# Fitting an antibody Fv to a helix-turn-helix regulator

A site made of both helices and loops poses a mixed chemical problem. This one, on a helix-turn-helix transcriptional regulator from Liquorilactobacillus, presented aromatic and aliphatic side chains among charged residues and exposed peptide groups. An antibody had to cover the greasy parts without stranding their polar neighbours.

Target sequence, possibly a single domain: MNDIKDNEKFDIASARVKAKLTQEQMSKRLGMSKRTYIKYEKGENFLRIDKAWKLAEICNIPFDRIIFFKGYYTSSVVKEPVTE

Starting Fv: VH: QVQLVQSGAEVKKPGSSVKVSCKASGGDFSNSGIGWVRQAPGQGLEWVGSVLTFAGKANYARKFQGRVTITADKSSNIAYMELTSLRFEDTAVYYCARIVFIYSPSVLGYFYSVMAVWGQGTTVTVSS VL: QSALTQPPSASGSPGQSVTISCTGTYNDVRYIQVISWYQQHAGKVPKLMIFEVSKRPSGVPDRFSGSKSGNTASLTVSGLQAEDEADYYCSSGPKVLGPVVFGGGTKLTVL

A model of the two together, with the target as the first chain:
Amino acid sequence: MNDIKDNEKFDIASARVKAKLTQEQMSKRLGMSKRTYIKYEKGENFLRIDKAWKLAEICNIPFDRIIFFKGYYTSSVVKEPVTE
Amino acid sequence: QVQLVQSGAEVKKPGSSVKVSCKASGGDFSNSGIGWVRQAPGQGLEWVGSVLTFAGKANYARKFQGRVTITADKSSNIAYMELTSLRFEDTAVYYCARIVFIYSPSVLGYFYSVMAVWGQGTTVTVSS
Amino acid sequence: QSALTQPPSASGSPGQSVTISCTGTYNDVRYIQVISWYQQHAGKVPKLMIFEVSKRPSGVPDRFSGSKSGNTASLTVSGLQAEDEADYYCSSGPKVLGPVVFGGGTKLTVL
């Protein structure tokens, strides 16, 4: 699985597996604990945009091919309110 | 409170270049985007390009490819747009806007962008 | 490249409702699913009024509402007031690096 076909989509976990990284290896590269990282893979929290971008770079997958959240929107990924 | 303050008006000759600055105060500059939108006299809004401040990665509208460079300096919280080989039709007000990135699990499960806060605009007049 | 088409003008009397349409081209449903609306008074900077079709930022009155049906998003201004006279643009940025698309704008006149 070294080549990405047109329109192929990944979630966070499958992107990491394509990159042949363990959850611990990925969490270290993203600068977080393994426990925190696993919450993002489970959809329990949202990656910040800078970490999401870095994950795509680490995996060598175009950013727009990765689905970063599968659950309902429950917390702000945006640090700043849209209103200002 | 996020505010964007742009550099002052410019009068330029055809064939020259202009570089507009956009200083952000408040908010998290390094976790956002800065978009550039222009508006010619009596015309609508037109996207010029954007930069991701955290990655330094930029993208431009096709019509500006090769003439525009958009950058961000995280240490000063300033974004820049440089437009070269100016033409009369480049006369416009140039806005910078702070882009916030939003998840929409109910829509696509991807990030999308919204221009939440706008600078005051910089008038660029191209005149011989 | 997707285009967003708006009527060039709309009008209504004080207290009435006016709806402004924004119709996308037929290729990527993401564009219509994340429509934003901007208000621009003459000589002023644009202001975000609606995002993600129907969500209002804090400080925007609830008489501004948004919806979509098929490939068309709509901005509705109810209880029309003189201060609502402005240009209104729909916009879509379904990708983080763009492109960002704007409709041609609608001049709303309060009669």
């Amino acid at each position: 699985m070294n080549d990405i076909k047109d329109n192929e989509k990944f979630d966070i976990a499958s992107a990491r597996v394509k990159a042949k990284l363990t959850q611990e290896q990925m969490s270290k590269r993203l600068g977080m604990s393994k426990r925190t990282y696993i919450k993002y893979e489970k959809g329990e929290n949202f990656l910040r945009i800078d970490k999401a971008w870095k994950l795509a770079e680490i995996c060598n997958i175009p950013f727009d091919r990765i689905i970063f959240f599968k659950g309902y929107y429950t917390s702000s990924v945006v640090k700043e309110p849209v209103t200002e | 409170q996020v505010q964007l303050v742009q550099s002052g008006a410019e009068v330029k000759k055809p064939g020259s270049s202009v570089k507009v600055s956009c200083k952000a105060s408040g908010g998290d500059f390094s976790n956002s985007g800065i978009g550039w939108v222009r508006q010619a006299p009596g015309q609508g809004l037109e996207w010029v390009g954007s930069v991701l401040t955290f990655a330094g990665k930029a993208n431009y509208a096709r019509k500006f490819q090769g003439r525009v460079t958009i950058t961000a300096d995280k240490s000063s919280n300033i974004a820049y747009m440089e437009l070269t080989s100016l033409r009369f039709e480049d006369t416009a007000v140039y806005y910078c806007a702070r882009i916030v990135f939003i998840y929409s699990p109910s829509v696509l499960g991807y990030f999308y962008s919204v221009m939440a806060v706008w600078g005051q605009g910089t008038t660029v007049t191209v005149s011989s | 490249q997707s285009a967003l088409t708006q009527p060039p003008s709309a009008s209504g009397s004080p207290g009435q409702s006016v709806t402004i349409s924004c119709t996308g081209t037929y290729n990527d449903v993401r564009y219509i699913q994340v429509i934003s609306w901007y208000q621009q008074h003459a000589g002023k900077v644009p202001k975000l009024m609606i995002f993600e079709v129907s969500k209002r930022p804090s400080g925007v009155p609830d008489r501004f509402s948004g919806s979509k049906s098929g490939n068309t998003a709509s901005l509705t201004v109810s209880g029309l007031q003189a201060e609502d006279e402005a240009d209104y643009y729909c916009s879509s940025g379904p990708k983080v690096l763009g492109p960002v698309v704007f409709g041609g704008g609608t001049k709303l006149t309060v009669l």

All structures and binding effects here were computed, and experiments might show otherwise. Numbering runs sequentially along each chain. Each trial edited the best design so far, the parent, which was replaced only when predicted binding improved.

## Trial 1: heavy-chain Pro105Arg

Pro105, in CDR-H3, rested against target Tyr73. Introduced into the Fv, Pro105Arg left predicted affinity about the same and was not kept. The arginine lay against target Tyr72 instead, apparently an even trade of aromatic neighbours.

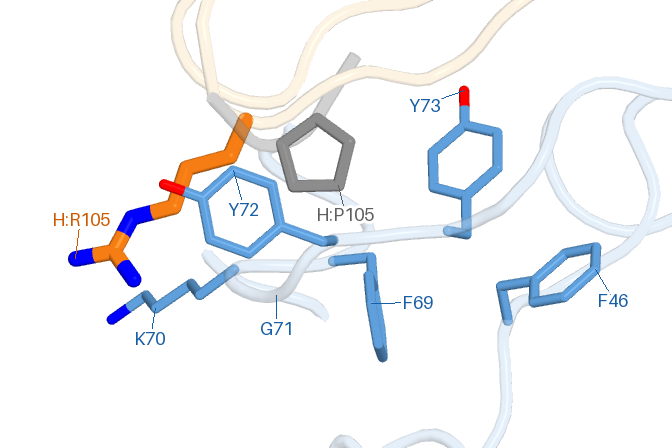
Heavy-chain Pro105Arg, with the old side chain gray, the new one orange and target residues, including Tyr72 and Tyr73, blue. The close-ups each come from a single predicted structure, whose polar contacts are dashed; some don't hold up in repeat predictions, and the text doesn't count them.

## Trial 2: heavy-chain Tyr110Gln

Tyr110 of CDR-H3 lay across target Lys9, Asp64, Ile66 and Ile67. Under Tyr110Gln, modelled binding was better, and this design became the parent. In a shifted pose, the glutamine hydrogen-bonded to the backbone of target Phe63 and Ile66 and touched Phe68. A slim, flexible amide probably suited those peptide groups better than a bulky ring.

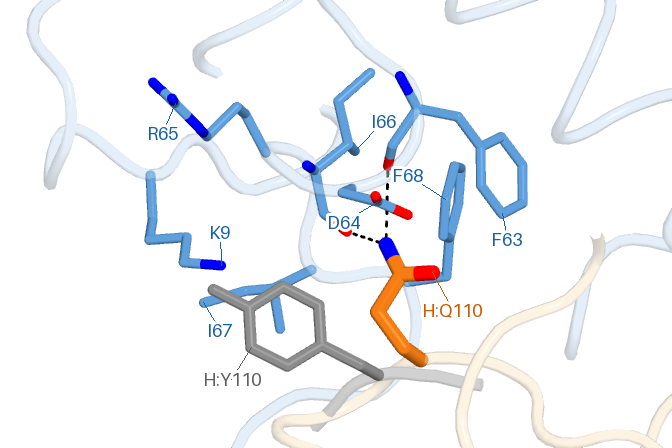
Heavy-chain Tyr110Gln beside target Lys9 and Phe63 through Phe68.

## Trial 3: heavy-chain Phe111Thr + light-chain Lys95Met

Phe111 of CDR-H3 sat among target Ile49, Ala52, Phe63 and Phe68, while Lys95 of CDR-L3 grazed target Asp64. Together, the edits impaired predicted binding and were dropped. The methionine settled against Asp64, but the threonine reached only Phe63. The pose moved, and heavy-chain Gly109 and Gln110 lost their hydrogen bonds to target Phe68 and Ile66. An underfilled hydrophobic pocket seemed the likely cause, though neither edit was tested alone.

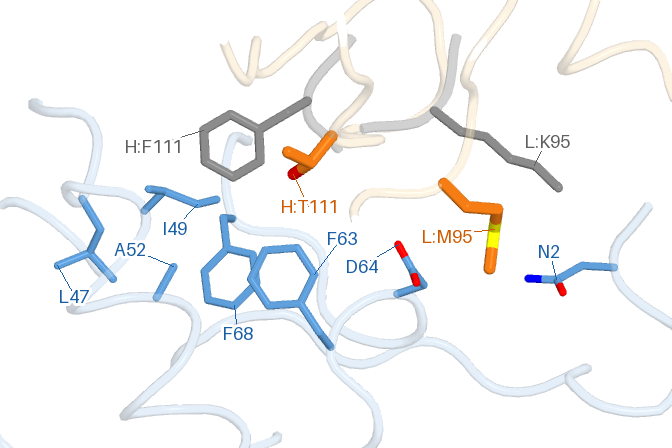
Heavy-chain Phe111Thr + light-chain Lys95Met with target Ile49, Ala52, Phe63, Asp64 and Phe68.

## Trial 4: heavy-chain Tyr103Arg

In the parent, Tyr103 of CDR-H3 leaned on target Phe46 and Phe69. Tyr103Arg gave an improved computed affinity and was carried forward. The pose adjusted, and the arginine kept both aromatic partners while adding a hydrogen bond to the backbone of target Leu47. Its aliphatic stem could plausibly replace the ring, leaving the guanidinium to reach a carbonyl.

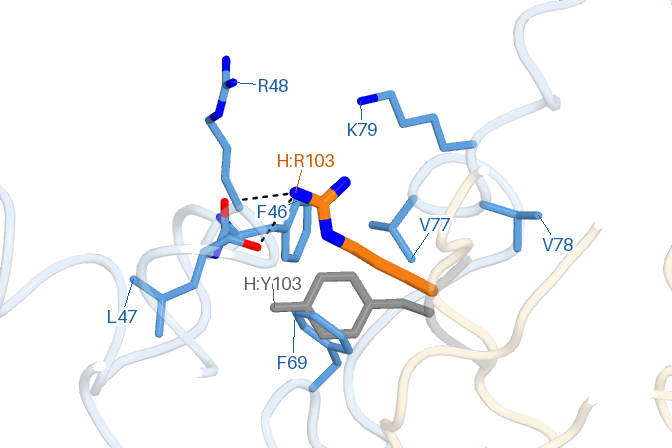
Heavy-chain Tyr103Arg near target Phe46, Leu47 and Phe69.

## Trial 5: heavy-chain Phe54Trp

Phe54 of CDR-H2 covered target Ile49, Asp50 and Trp53. Under Phe54Trp, predicted binding was essentially unaffected, so the parent stood. The indole met the same residues, suggesting that phenylalanine already covered this patch adequately. Elsewhere the light chain gained contact with target Val82 but lost it with Trp53, and heavy-chain Asn31 lost its hydrogen bond to target Asp50.

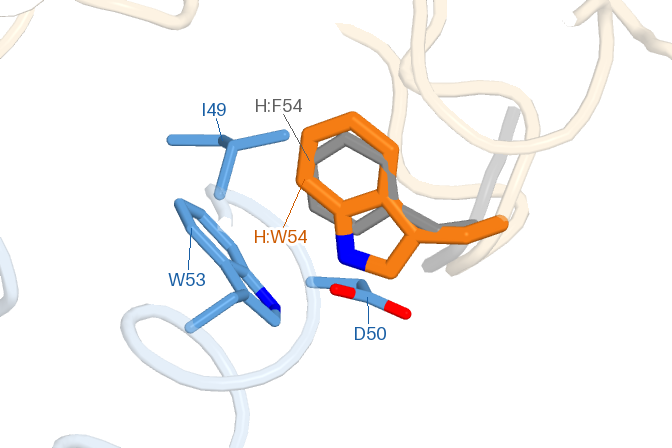
Heavy-chain Phe54Trp against target Ile49, Asp50 and Trp53.

## Trial 6: light-chain Phe51Leu

Phe51, a framework residue, touched target Glu80. When introduced, Phe51Leu had little effect on modelled binding and was set aside. The pose shifted and the leucine found no lasting partner, so the ring's contact was probably worth little.

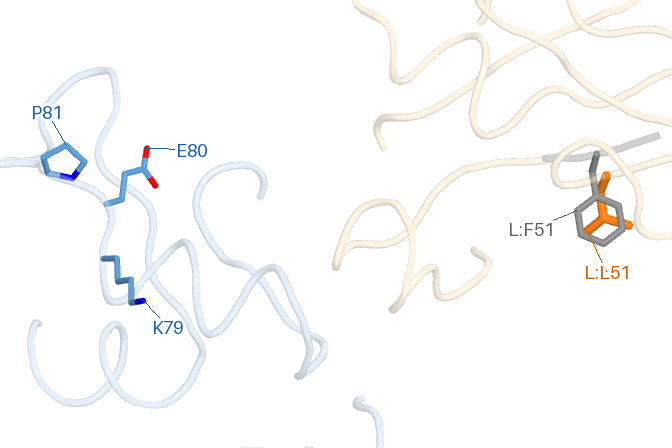
Light-chain Phe51Leu near target Lys79, Glu80 and Pro81.

## Trial 7: heavy-chain Phe101Ser + light-chain Pro57Leu

Phe101 of CDR-H3 pressed on target Ile49, and Pro57 of CDR-L2 just brushed target Thr83. The pair compromised predicted affinity and was discarded. The serine still met Ile49, while the leucine made no stable contact. As the pose shifted, contacts formed around target Asp64, but hydrogen bonds to the backbone of target Leu47, Asp50 and Phe63 disappeared. The ring may have braced the interface, although the proline edit could also have contributed.

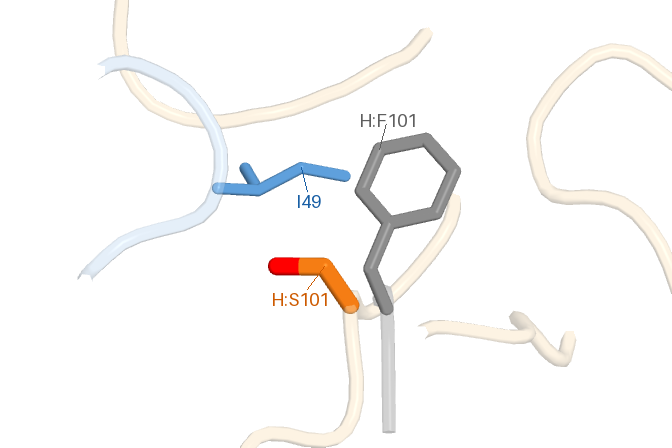
Heavy-chain Phe101Ser beside target Ile49, with the parent overlaid on the new pose.

## Trial 8: light-chain Phe51Ser

This edit put a small polar residue where the framework ring met target Glu80. Under Phe51Ser, computed binding was about the same, and the parent remained. Like leucine, serine had no persistent target contact, reinforcing the impression of a peripheral position.

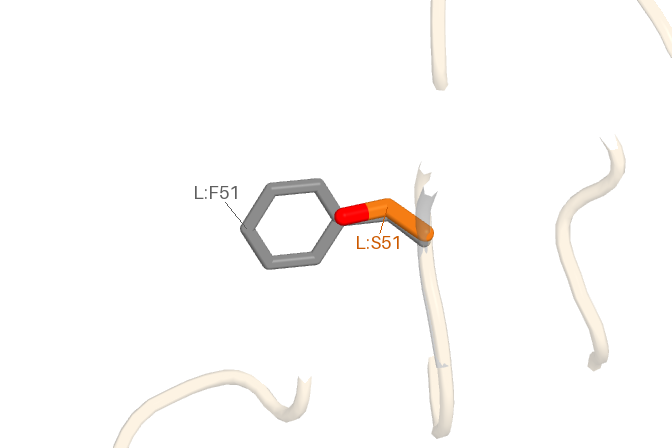
Light-chain Phe51Ser, with the parent overlaid on the new pose and no target residue near enough to draw.

## Trial 9: heavy-chain Phe111Ile

Phe111 was by now surrounded by target Arg48, Ile49, Ala52, Phe63, Phe68 and Phe69. Phe111Ile severely impaired predicted binding and was rejected. The isoleucine retained only Ile49, Phe63 and Phe68. In the shifted pose, heavy-chain Gly109 lost its hydrogen bond to target Phe69, and heavy-chain Gln110 lost those to target Phe63 and Ile66. Hydrophobicity alone seemed insufficient: the flat ring probably both filled the pocket and held the adjoining loop in register, as neither β-branched replacement could.

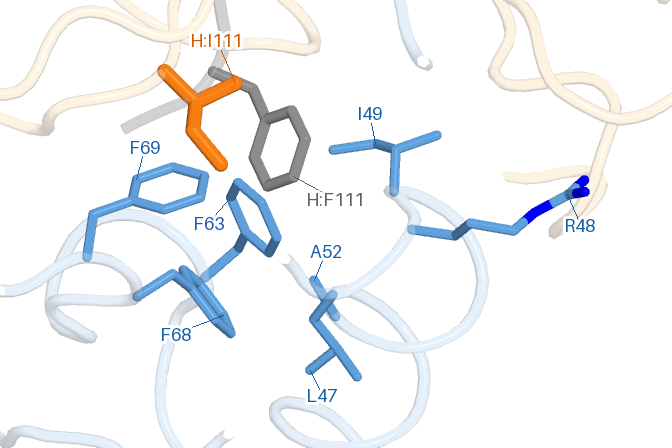
Heavy-chain Phe111Ile among target Ile49, Ala52, Phe63, Phe68 and Phe69.

## Trial 10: heavy-chain Arg103Ser + Gly109Trp

Arg103 engaged target Phe46, Leu47 and Phe69, while Gly109, also in CDR-H3, formed main-chain hydrogen bonds with target Phe68 and Phe69. These edits gave a weaker modelled affinity and were not retained. The Fv adopted a different pose, with the serine touching only Phe69 and the tryptophan holding no steady contact. Lost reach at 103, added bulk at 109 or both could have been responsible.

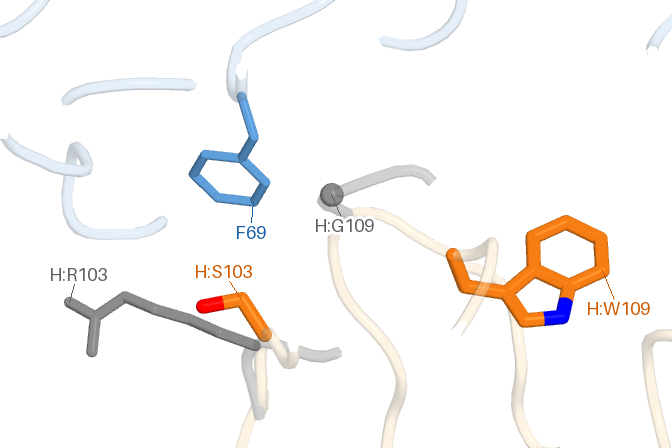
Heavy-chain Arg103Ser + Gly109Trp near target Phe69, with the parent overlaid on the new pose.

## Trial 11: heavy-chain Pro105Leu + Leu108Gly

Within CDR-H3, Pro105 now lay against target Val78, and Leu108 skimmed target Ile67. Under the paired edits, predicted binding was better, making this the new parent. The new leucine nestled against target Phe69 and Lys70, while the glycine stayed marginal. The pose shifted: heavy-chain Gln110 moved a hydrogen bond from target Phe63 to Asp64 and left Phe68, and heavy-chain Phe111 left target Phe69. New nonpolar packing, a more pliable loop or both may have helped.

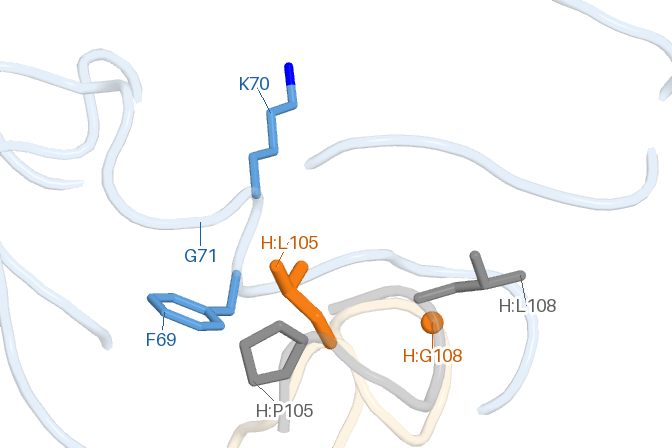
Heavy-chain Pro105Leu + Leu108Gly near target Phe69, Lys70 and Gly71, with the previous parent overlaid on the new pose.

## Trial 12: heavy-chain Leu105Met

Leu105 sat on target Phe69 and Lys70. Changing it to methionine had no appreciable effect on computed binding, so leucine stayed. With some movement of the pose, methionine kept those partners and also reached target Gly71 and Tyr73. The wider contact brought no evident gain, perhaps because ordering a flexible side chain has a cost.

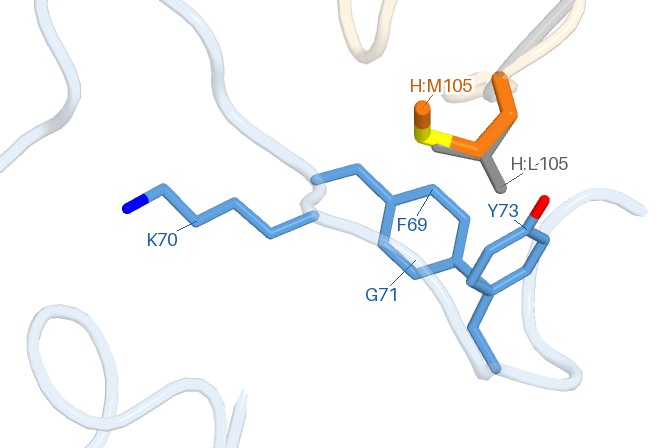
Heavy-chain Leu105Met beside target Phe69, Lys70, Gly71 and Tyr73, with the parent overlaid on the new pose.

## Trial 13: heavy-chain Phe101Gly

Phe101 still rested on target Ile49. Introduced alone, Phe101Gly lowered predicted affinity and was dropped. Glycine scarcely reached Ile49, and heavy-chain Asn31 lost its hydrogen bond to target Asp50, although light-chain Lys95 gained contact with target Asp64. Together with trial 7, this suggested that Ile49 needed substantial nonpolar cover.

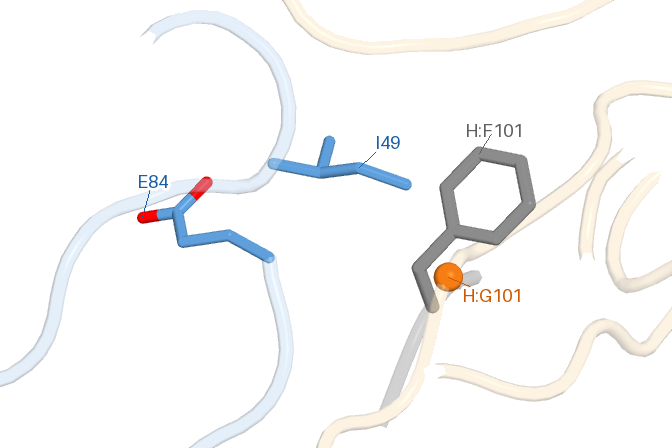
Heavy-chain Phe101Gly with target Ile49 and Glu84.

## Trial 14: heavy-chain Asn31Val + light-chain Leu97Ile

Asn31 of CDR-H1 touched target Arg48 and hydrogen-bonded to the backbone of Asp50, while Leu97 of CDR-L3 grazed target Trp53. Under these edits, modelled binding was largely unchanged, and neither was kept. The valine lay against target Arg48, Ile49 and Asp50, the isoleucine had no regular partner, and light-chain Lys55 gained a salt bridge to target Glu80. The new contacts may have offset the missing hydrogen bond.

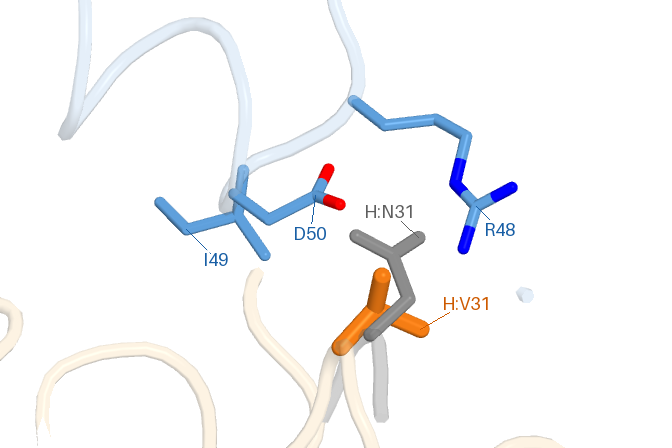
Heavy-chain Asn31Val beside target Arg48, Ile49 and Asp50.

## Trial 15: heavy-chain Gly109Ser

Gly109 paired its backbone with that of target Phe68 and Phe69. When introduced, Gly109Ser greatly impaired predicted binding and was rejected. The serine lay against target Asp64 instead. In the shifted pose, heavy-chain Gln110 gave up target Asp64 and Ile66 for Ile67 and the backbone of Phe69. Even a small side chain apparently upset the loop's register, perhaps because the pairing required glycine's close approach or unusual backbone angles.

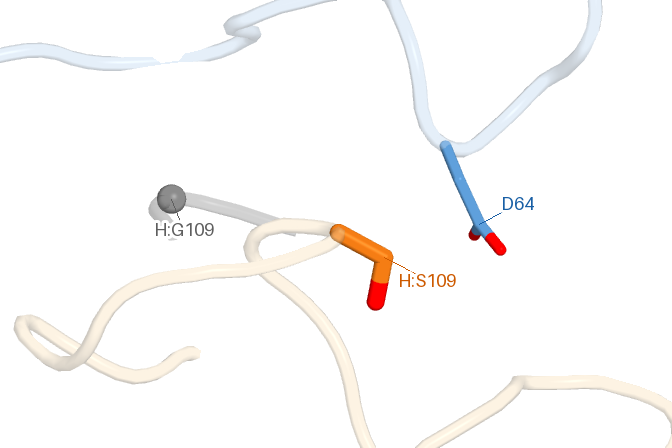
Heavy-chain Gly109Ser near target Asp64, with the parent overlaid on the new pose.

## The final design

The best design came from trial 11 and carried heavy-chain Tyr103Arg + Pro105Leu + Leu108Gly + Tyr110Gln. Its predicted binding was far better than that of the starting Fv, and its interface was modelled with confidence.

Final Fv: VH: QVQLVQSGAEVKKPGSSVKVSCKASGGDFSNSGIGWVRQAPGQGLEWVGSVLTFAGKANYARKFQGRVTITADKSSNIAYMELTSLRFEDTAVYYCARIVFIRSLSVGGQFYSVMAVWGQGTTVTVSS VL: QSALTQPPSASGSPGQSVTISCTGTYNDVRYIQVISWYQQHAGKVPKLMIFEVSKRPSGVPDRFSGSKSGNTASLTVSGLQAEDEADYYCSSGPKVLGPVVFGGGTKLTVL

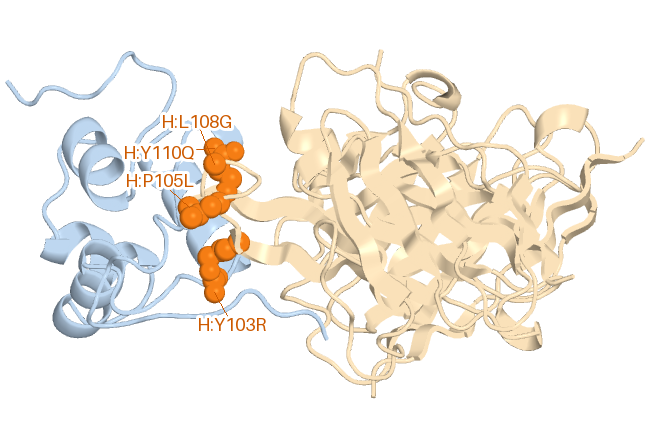
The final complex, with the target pale blue, the Fv pale orange and side chains that differ from the start as orange spheres.

## What this target wants from a binder

The predictions favored an interface carried by heavy-chain CDR-H3. That meant phenylalanine at 111 in the pocket of target Ile49, Ala52, Phe63 and Phe68, and a large nonpolar residue at 101 over Ile49. They also favored engaging the target's backbone, with glycine at heavy-chain 109, glutamine at 110 and arginine at 103. Leucine or methionine at heavy-chain 105, tested only alongside glycine at 108, suited target Phe69 and Lys70.

Outside that loop, heavy-chain 54 accepted either aromatic tried, and heavy-chain 31 and light-chain 51 tolerated change without predicted gain. The edits to avoid were, above all, any side chain at heavy-chain 109 and a β-branched replacement at 111, followed by stripping the ring from 101.